# A nanobody on the helical face of a tautomerase-like protein

The surface covered by this nanobody was mostly helical, with small and aliphatic side chains set among polar and charged ones. It belonged to a 4-oxalocrotonate tautomerase-like domain-containing protein from Burkholderiaceae. Every structure and binding effect described here was computed, not measured.

Target sequence, possibly a single domain: MPTLEVYLPQGHADDRKASLIQGLTQATVDAIGAPAESVRILLSELPATNIGLGGKLTPAGLPVIIAILIAGRTDAQKEALIAALSETSVAVLDVPLQATRVIIKDIPNTSFGLGGQTARALGR

Starting nanobody: QLQLVESGGGLVQAGGSMRLSCAASGTISGYLMGWHRQAPGKQRELVAKIVYGATLYDDSVKGRFTISRDNTKNTVYLQMNSLKVEDTAVYYCAATLLRGGRKTYWGQGTQVTVSS

Predicted structure:
Amino acid sequence: MPTLEVYLPQGHADDRKASLIQGLTQATVDAIGAPAESVRILLSELPATNIGLGGKLTPAGLPVIIAILIAGRTDAQKEALIAALSETSVAVLDVPLQATRVIIKDIPNTSFGLGGQTARALGR
Amino acid sequence: QLQLVESGGGLVQAGGSMRLSCAASGTISGYLMGWHRQAPGKQRELVAKIVYGATLYDDSVKGRFTISRDNTKNTVYLQMNSLKVEDTAVYYCAATLLRGGRKTYWGQGTQVTVSS
Repeated sequence: MPTLEVYLPQGHADDRKASLIQGLTQATVDAIGAPAESVRILLSELPATNIGLGGKLTPAGLPVIIAILIAGRTDAQKEALIAALSETSVAVLDVPLQATRVIIKDIPNTSFGLGGQTARALGR
Repeated sequence: QLQLVESGGGLVQAGGSMRLSCAASGTISGYLMGWHRQAPGKQRELVAKIVYGATLYDDSVKGRFTISRDNTKNTVYLQMNSLKVEDTAVYYCAATLLRGGRKTYWGQGTQVTVSS
């Protein structure tokens, strides 16, 4: 049940954002085997005045993706996820690969709630 | 070395439809697949690309062309509807491996000619 928080600059057309969601969803399915319907993606668009890198305002500080996973994936799966999310971002947003940042946060299955129950209580 | 072979081109009247295929010699999983075209006297331009489930189109073909892929057949398709004389070009399949050096492999092209 991955949750992706995706930060990108303002200015991308709606169809490009829709393509990004489709691509990041399938990249997650392919990399870690999550069911597509379990992948949640939140896009947050930031104005240029809200993006900093090295003490300066710049869109080069994005995209950043925070992928929140229930713990248990292998290092190889995490490497595949980072690569696939980065590749999708490059292709869809037309950014250089070195501009992409992907952060994986593993959380215990006692720290994930669905429908008011923990993932552990649901057998996850 | 990935090899790409385009097929399905030919002559079509304006308003017609055509489907291009690109057969790859190996797995296309993990590649950015795309269609480019080159009209006489012009530079090669991107028409459509697909990576995982994401598709993107040049504005000139949006709503008329659809890129798709079948990883089990190692094949990429371009469905072209509502064709215009301006769509006349050689169409090239491209595959780019985005990890590492971003090497791009090209097919030899297939001619599409749209007559009025």

Numbering runs sequentially along each chain, without an antibody scheme. At the start, the nanobody's CDR2 loop supplied most of the interface. Its Lys49 formed a salt bridge with target Asp94 and a hydrogen bond to the backbone of target Ala91, while Val51, Tyr52, Ala54, Thr55 and Leu56 met the helices. Leu32 of CDR1 rested on target Ala91, Leu98 and Arg99 of CDR3 engaged target Glu87, and framework Lys62 paired with target Asp15.

Each design was made from the running best, initially this nanobody, and compared with it.

## CDR2 and the loops beside it

The first design combined L32H with Y52P, and computed binding went down sharply. Leu32 had given target Ala91 a nonpolar partner, while Tyr52 had covered target Gln26, Ala27 and Ala84 and hydrogen-bonded to target Glu87. Histidine is more polar than leucine, and proline has neither an aromatic ring nor a hydroxyl. No reliable pose emerged, and either replacement could have been responsible.

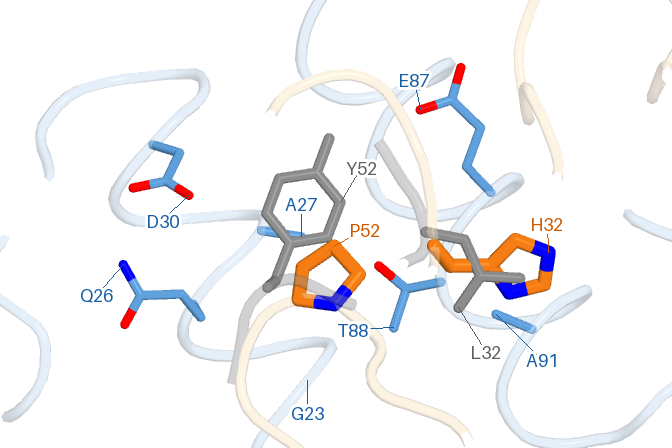
Y52P and L32H near target Gln26, Ala27, Glu87 and Ala91, with old side chains gray, new ones orange and target residues blue. Throughout, dashed lines are the polar contacts of just the one model drawn; the text follows the consensus of the predictions, so the two can differ.

A54H with R99K came out far behind in the prediction. Ala54 had sat against target Ser19, and Arg99 had formed a salt bridge with target Glu87. Histidine may have needed too much room, and lysine keeps the charge but lacks arginine's broad hydrogen-bonding group. The complex was too uncertain to check either idea.

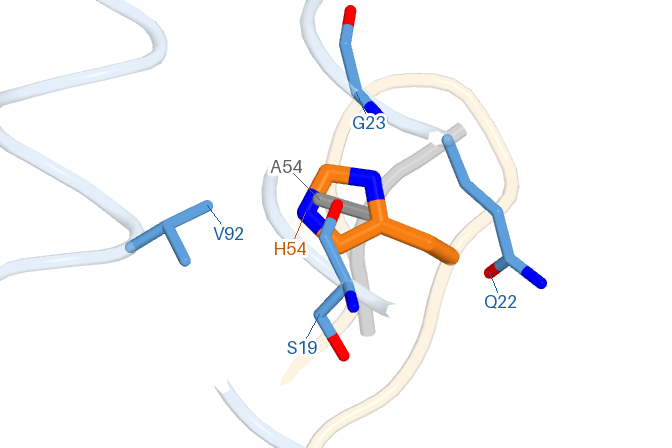
A54H beside target Ser19, Gln22, Gly23 and Val92.

V51L and T55R were predicted to improve binding, and both entered the running best. Val51 had touched target Ala91; the longer leucine also reached target Glu87. Residue 55 kept its hydrogen bond to target Ser19, which used the binder's backbone. Elsewhere, Leu98 gained contact with target Val90, and Tyr52 lost its hydrogen bond to target Glu87. Broader packing may have outweighed that loss.

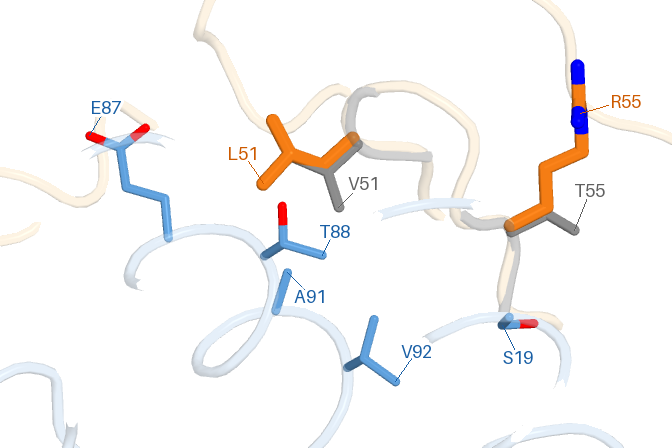
V51L and T55R with target Ser19, Glu87 and Ala91.

The design carrying G53R and L98G was far inferior by the score. Gly53 in CDR2 had only grazed target Gln22, Gly23 and Gln26, whereas Leu98 had lain against target Glu87 and Val90. The pair added a long charged side chain at one site and stripped nonpolar surface from another, and the nanobody could no longer be placed with confidence.

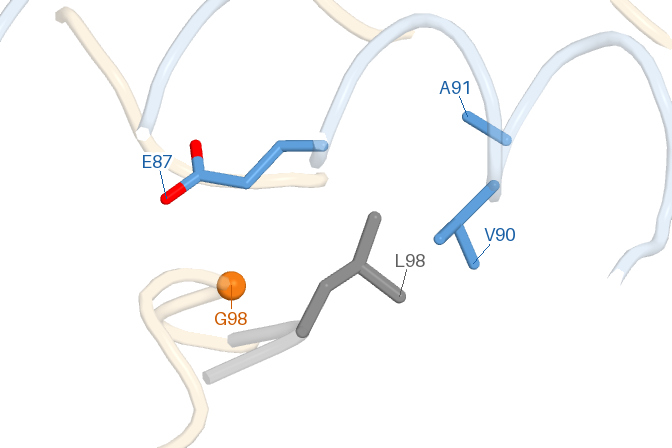
L98G beside target Glu87, Val90 and Ala91.

K49M together with Y52H was computed to be strongly unfavorable. Without lysine's amino group, Met49 lost the salt bridge to target Asp94 and the hydrogen bond to target Ala91, which it now scarcely reached. The smaller ring of His52 stayed on target Ala27 and Ala84 but gave up tyrosine's contacts with target Gln26 and Asp30. Both losses plausibly contributed.

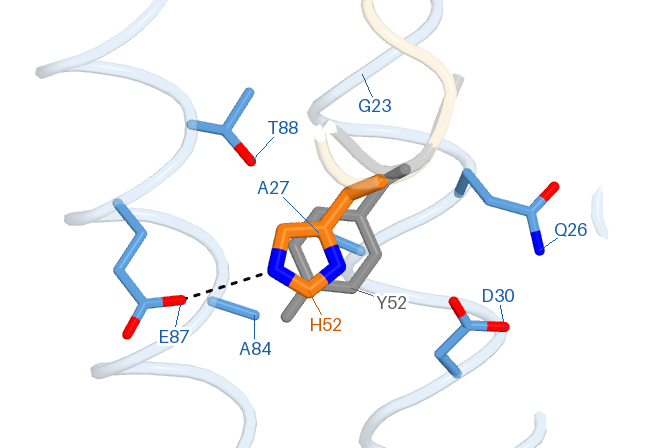
Y52H among target Gln26, Ala27, Asp30 and Ala84.

With G53T and A54N, computed binding fell steeply. Both original residues had lightly brushed the helix around target Gln22 and Gly23. Such light contact need not mean free space, and enlarging adjacent residues together may have crowded the loop, although there was no dependable pose to show it.

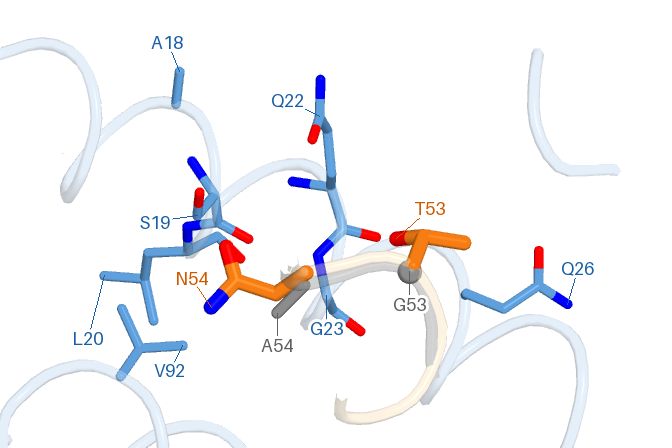
A54N and G53T laid onto the earlier design's pose, near target Ser19, Gln22, Gly23 and Gln26.

Pairing G53L with R99Y was predicted to impair binding severely. Leucine added bulk where glycine had skimmed the helix. Tyrosine, being neutral, could not reproduce the salt bridge of Arg99, which had also leaned on its partner, target Glu87. The prediction gave no trustworthy arrangement, so the new contacts remained unknown.

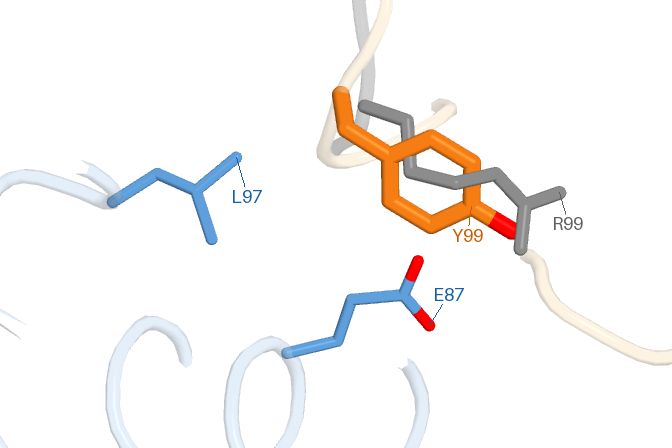
R99Y laid onto the earlier design's pose, with target Glu87 and Leu97.

## Around target Ser19 and Ala91

R55K and L56F left the design far behind in the prediction. Lys55 preserved the backbone hydrogen bond to target Ser19. Leu56 had fitted against target Arg16, Ser19 and Val92, whereas phenylalanine exchanged Ser19 for target Ala91, and Leu32 lost its own contact with that alanine. The large ring may have disturbed the packing around it.

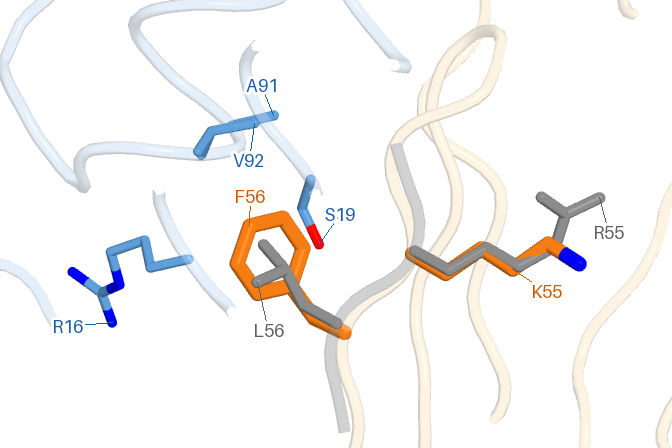
L56F and R55K with target Arg16, Ser19, Ala91 and Val92.

G53Q with R55S was computed to be highly unfavorable. Gln53 settled against target Gln22 and Gln26, which glycine had hardly touched, and Ser55 kept the backbone bond to target Ser19. These contacts did not explain the decline.

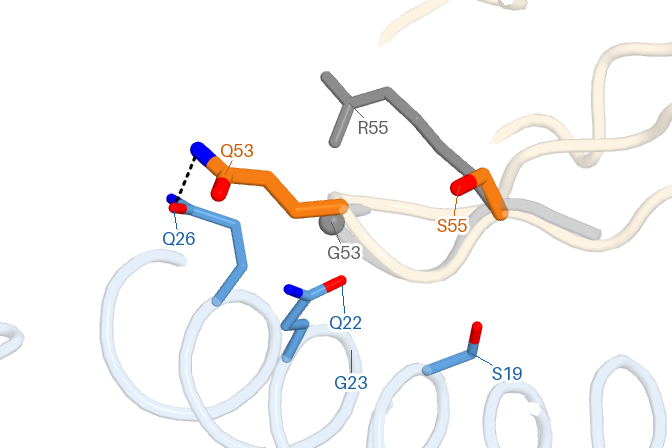
G53Q and R55S beside target Ser19, Gln22 and Gln26.

After L32K and R99S, computed binding dropped a long way. Lysine put a charge where leucine had met the methyl group of target Ala91, and serine removed the charge that had paired with target Glu87. Either mismatch could explain why no convincing complex was found.

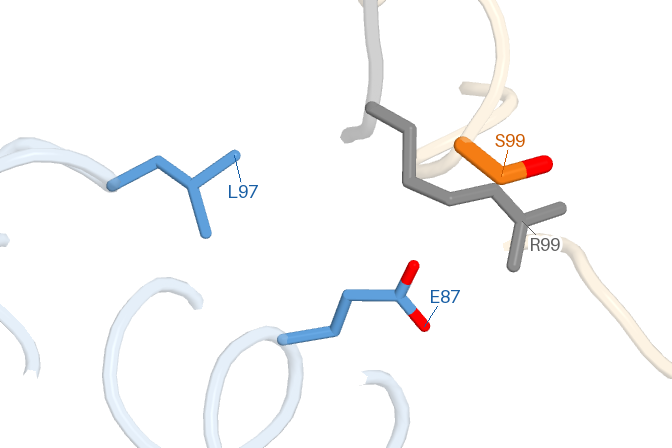
R99S laid onto the earlier design's pose, near target Glu87 and Leu97.

A design with L51V and A54S was markedly inferior by the score. Ser54 made firmer contact with target Ser19 than alanine had, including a hydrogen bond to its backbone. The return to valine, however, withdrew residue 51 from target Glu87, and Leu98 lost target Val90. The new bond apparently did not make up for the lost packing, or serine carried a cost of its own.

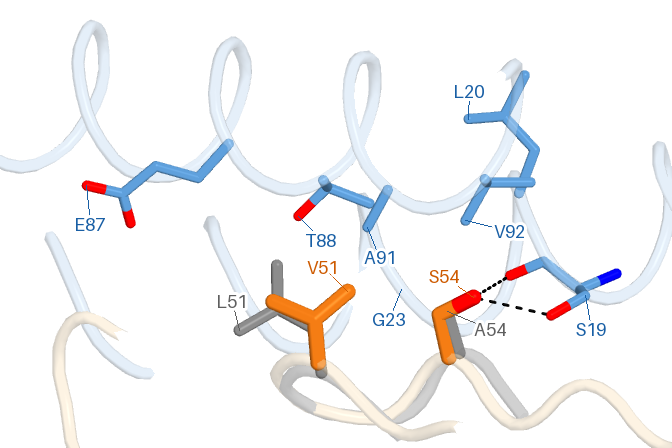
A54S and L51V with target Ser19, Gly23, Glu87 and Ala91.

G30H and L56V came out ahead in the prediction and were carried forward. Val56 retained target Arg16 and Val92 while releasing target Ser19, so a compact aliphatic group seemed sufficient. In CDR1, Gly30 had faintly touched target Glu87, and His30 found no steady partner. The contacts offered no clear reason for the gain.

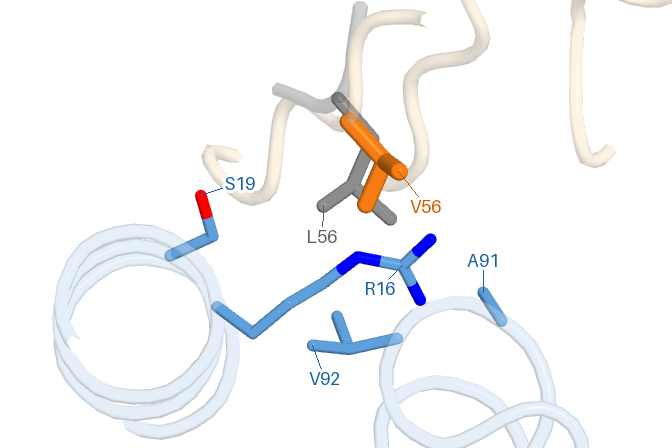
L56V beside target Arg16, Ser19 and Val92.

L32K combined with A54I was predicted to weaken binding greatly. Lysine again replaced a nonpolar partner of target Ala91. Isoleucine brought a branched side chain to the spot where Ala54 had just reached target Ser19, Gly23, Thr88 and Val92. Misplaced charge and crowding were both plausible, but the pose was unresolved.

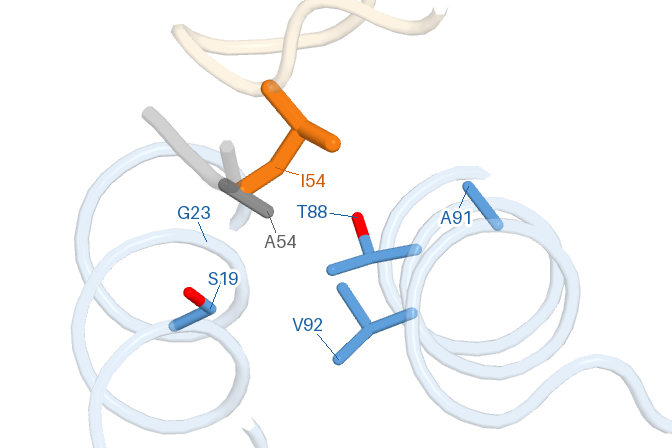
A54I among target Ser19, Gly23, Thr88 and Val92.

With K49H and G53Q, computed binding went down. His49 kept the hydrogen bond to the backbone of target Ala91 and packed against that residue, but lost the salt bridge to target Asp94, as might be expected of a shorter, mostly neutral side chain. Gln53 made closer contact with target Gln26 than glycine had. The missing charge pair was a possible cause, though glutamine could not be excluded.

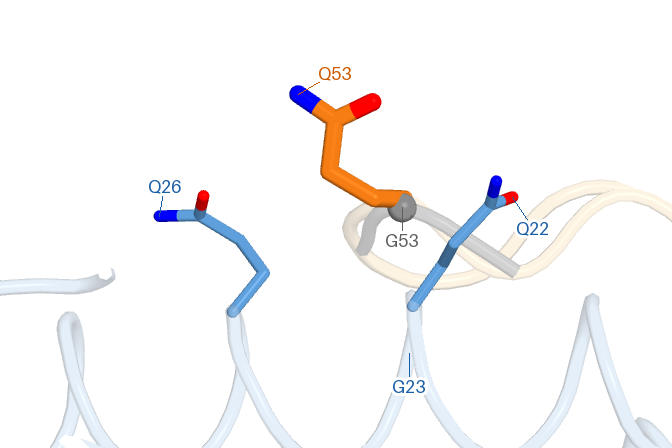
G53Q facing target Gln22, Gly23 and Gln26.

## The helix bearing target Glu87 and its surroundings

The replacements L51I and V56Y proved far inferior by the score. Ile51 met target Glu87 and Ala91 as leucine had, and Tyr52 recovered its hydrogen bond to that glutamate. Tyr56, however, lost valine's contact with target Val92 and only brushed target Arg16. Together with the phenylalanine design, this suggested that an aromatic ring fitted poorly at position 56.

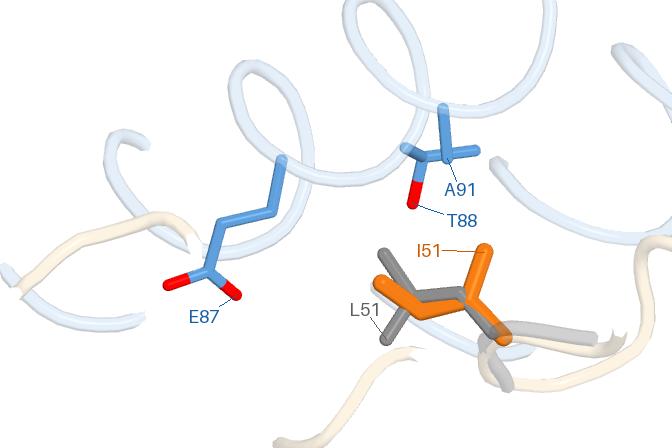
L51I beside target Glu87, Thr88 and Ala91.

L32I and R55T were computed to be favorable, and this design became the running best. Ile32 continued to give target Ala91 an aliphatic partner. Threonine, the starting residue at position 55, held the same backbone bond to target Ser19 as arginine. A subtle improvement in shape was possible, but the unchanged contacts left the gain unexplained.

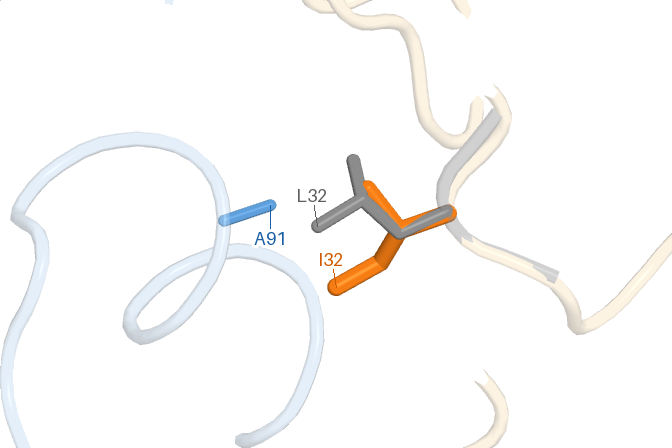
L32I next to target Ala91.

L51R with L98I fell far behind in the prediction. Arg51 turned leucine's packing against target Glu87 into a salt bridge and stayed on target Ala91. Ile98 kept target Glu87 and Val90 and added target Leu97. The contacts alone did not account for the result. Arginine may have been costly to shield from water, particularly beside a glutamate already paired with Arg99.

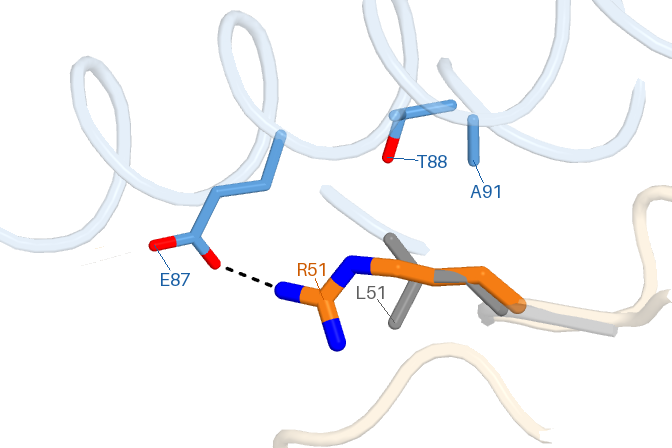
L51R with target Glu87, Thr88 and Ala91.

When G53N and T104D were introduced, computed binding went up, and both were kept. Asn53 rested against target Gln22, which glycine had only grazed, placing a short polar side chain on a polar patch. Position 104 in CDR3 had no steady target contact before or after. Elsewhere, His30 gained a hydrogen bond to target Asp30, and Leu51 reached target Thr88. The loops may have settled more closely, but neither replacement could be credited alone.

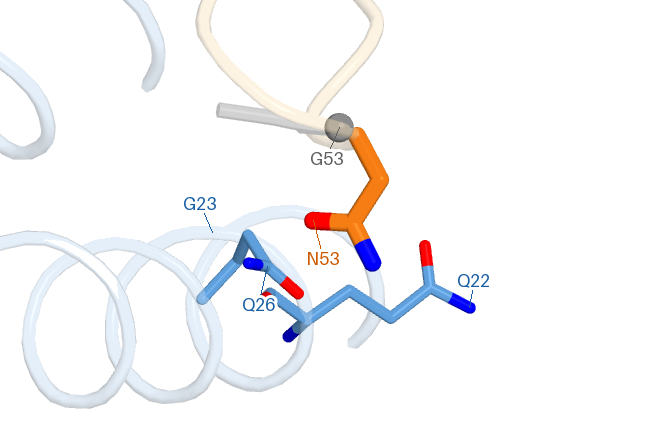
G53N beside target Gln22, Gly23 and Gln26.

## The whole interface

That design was the best overall, far ahead of the start in the prediction and with a confidently modelled interface. It carried G30H, L32I, V51L, G53N, L56V and T104D.

Final nanobody: QLQLVESGGGLVQAGGSMRLSCAASGTISHYIMGWHRQAPGKQRELVAKILYNATVYDDSVKGRFTISRDNTKNTVYLQMNSLKVEDTAVYYCAATLLRGGRKDYWGQGTQVTVSS

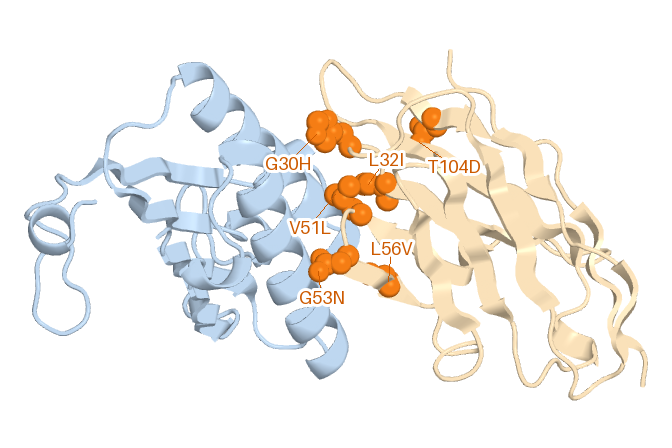
The final complex, with the target pale blue, the binder pale orange and side chains that differ from the start as orange spheres.

Because replacements came in pairs, the preference at any single position remained an inference. The predictions favored aliphatic side chains over the helical surface: Ile32 on target Ala91, Leu51 across target Glu87, Thr88 and Ala91, Val56 against target Arg16 and Val92, and Leu98 on target Glu87 and Val90. The broad ring of Tyr52 covered target Gln26, Ala27, Asp30 and Ala84.

Around this packing, the favored designs answered acidic residues with positive charge, pairing Lys49 with target Asp94, Arg99 with target Glu87, and Lys62, which was never varied, with target Asp15. His30 could supply a hydrogen bond to target Asp30. Position 55 held target Ser19 through its backbone, with threonine in the best design. Position 54 did best as alanine, and position 53 as asparagine or glycine.

The predictions disfavored designs with polar or charged residues at 32, arginine at 51, anything larger than alanine at 54 or aromatic rings at 56, as well as those that replaced Lys49, Tyr52, Leu98 or Arg99. An added hydrogen bond or salt bridge was no guarantee of a predicted gain. What they favored on this target was close aliphatic packing with the existing charge pairs intact.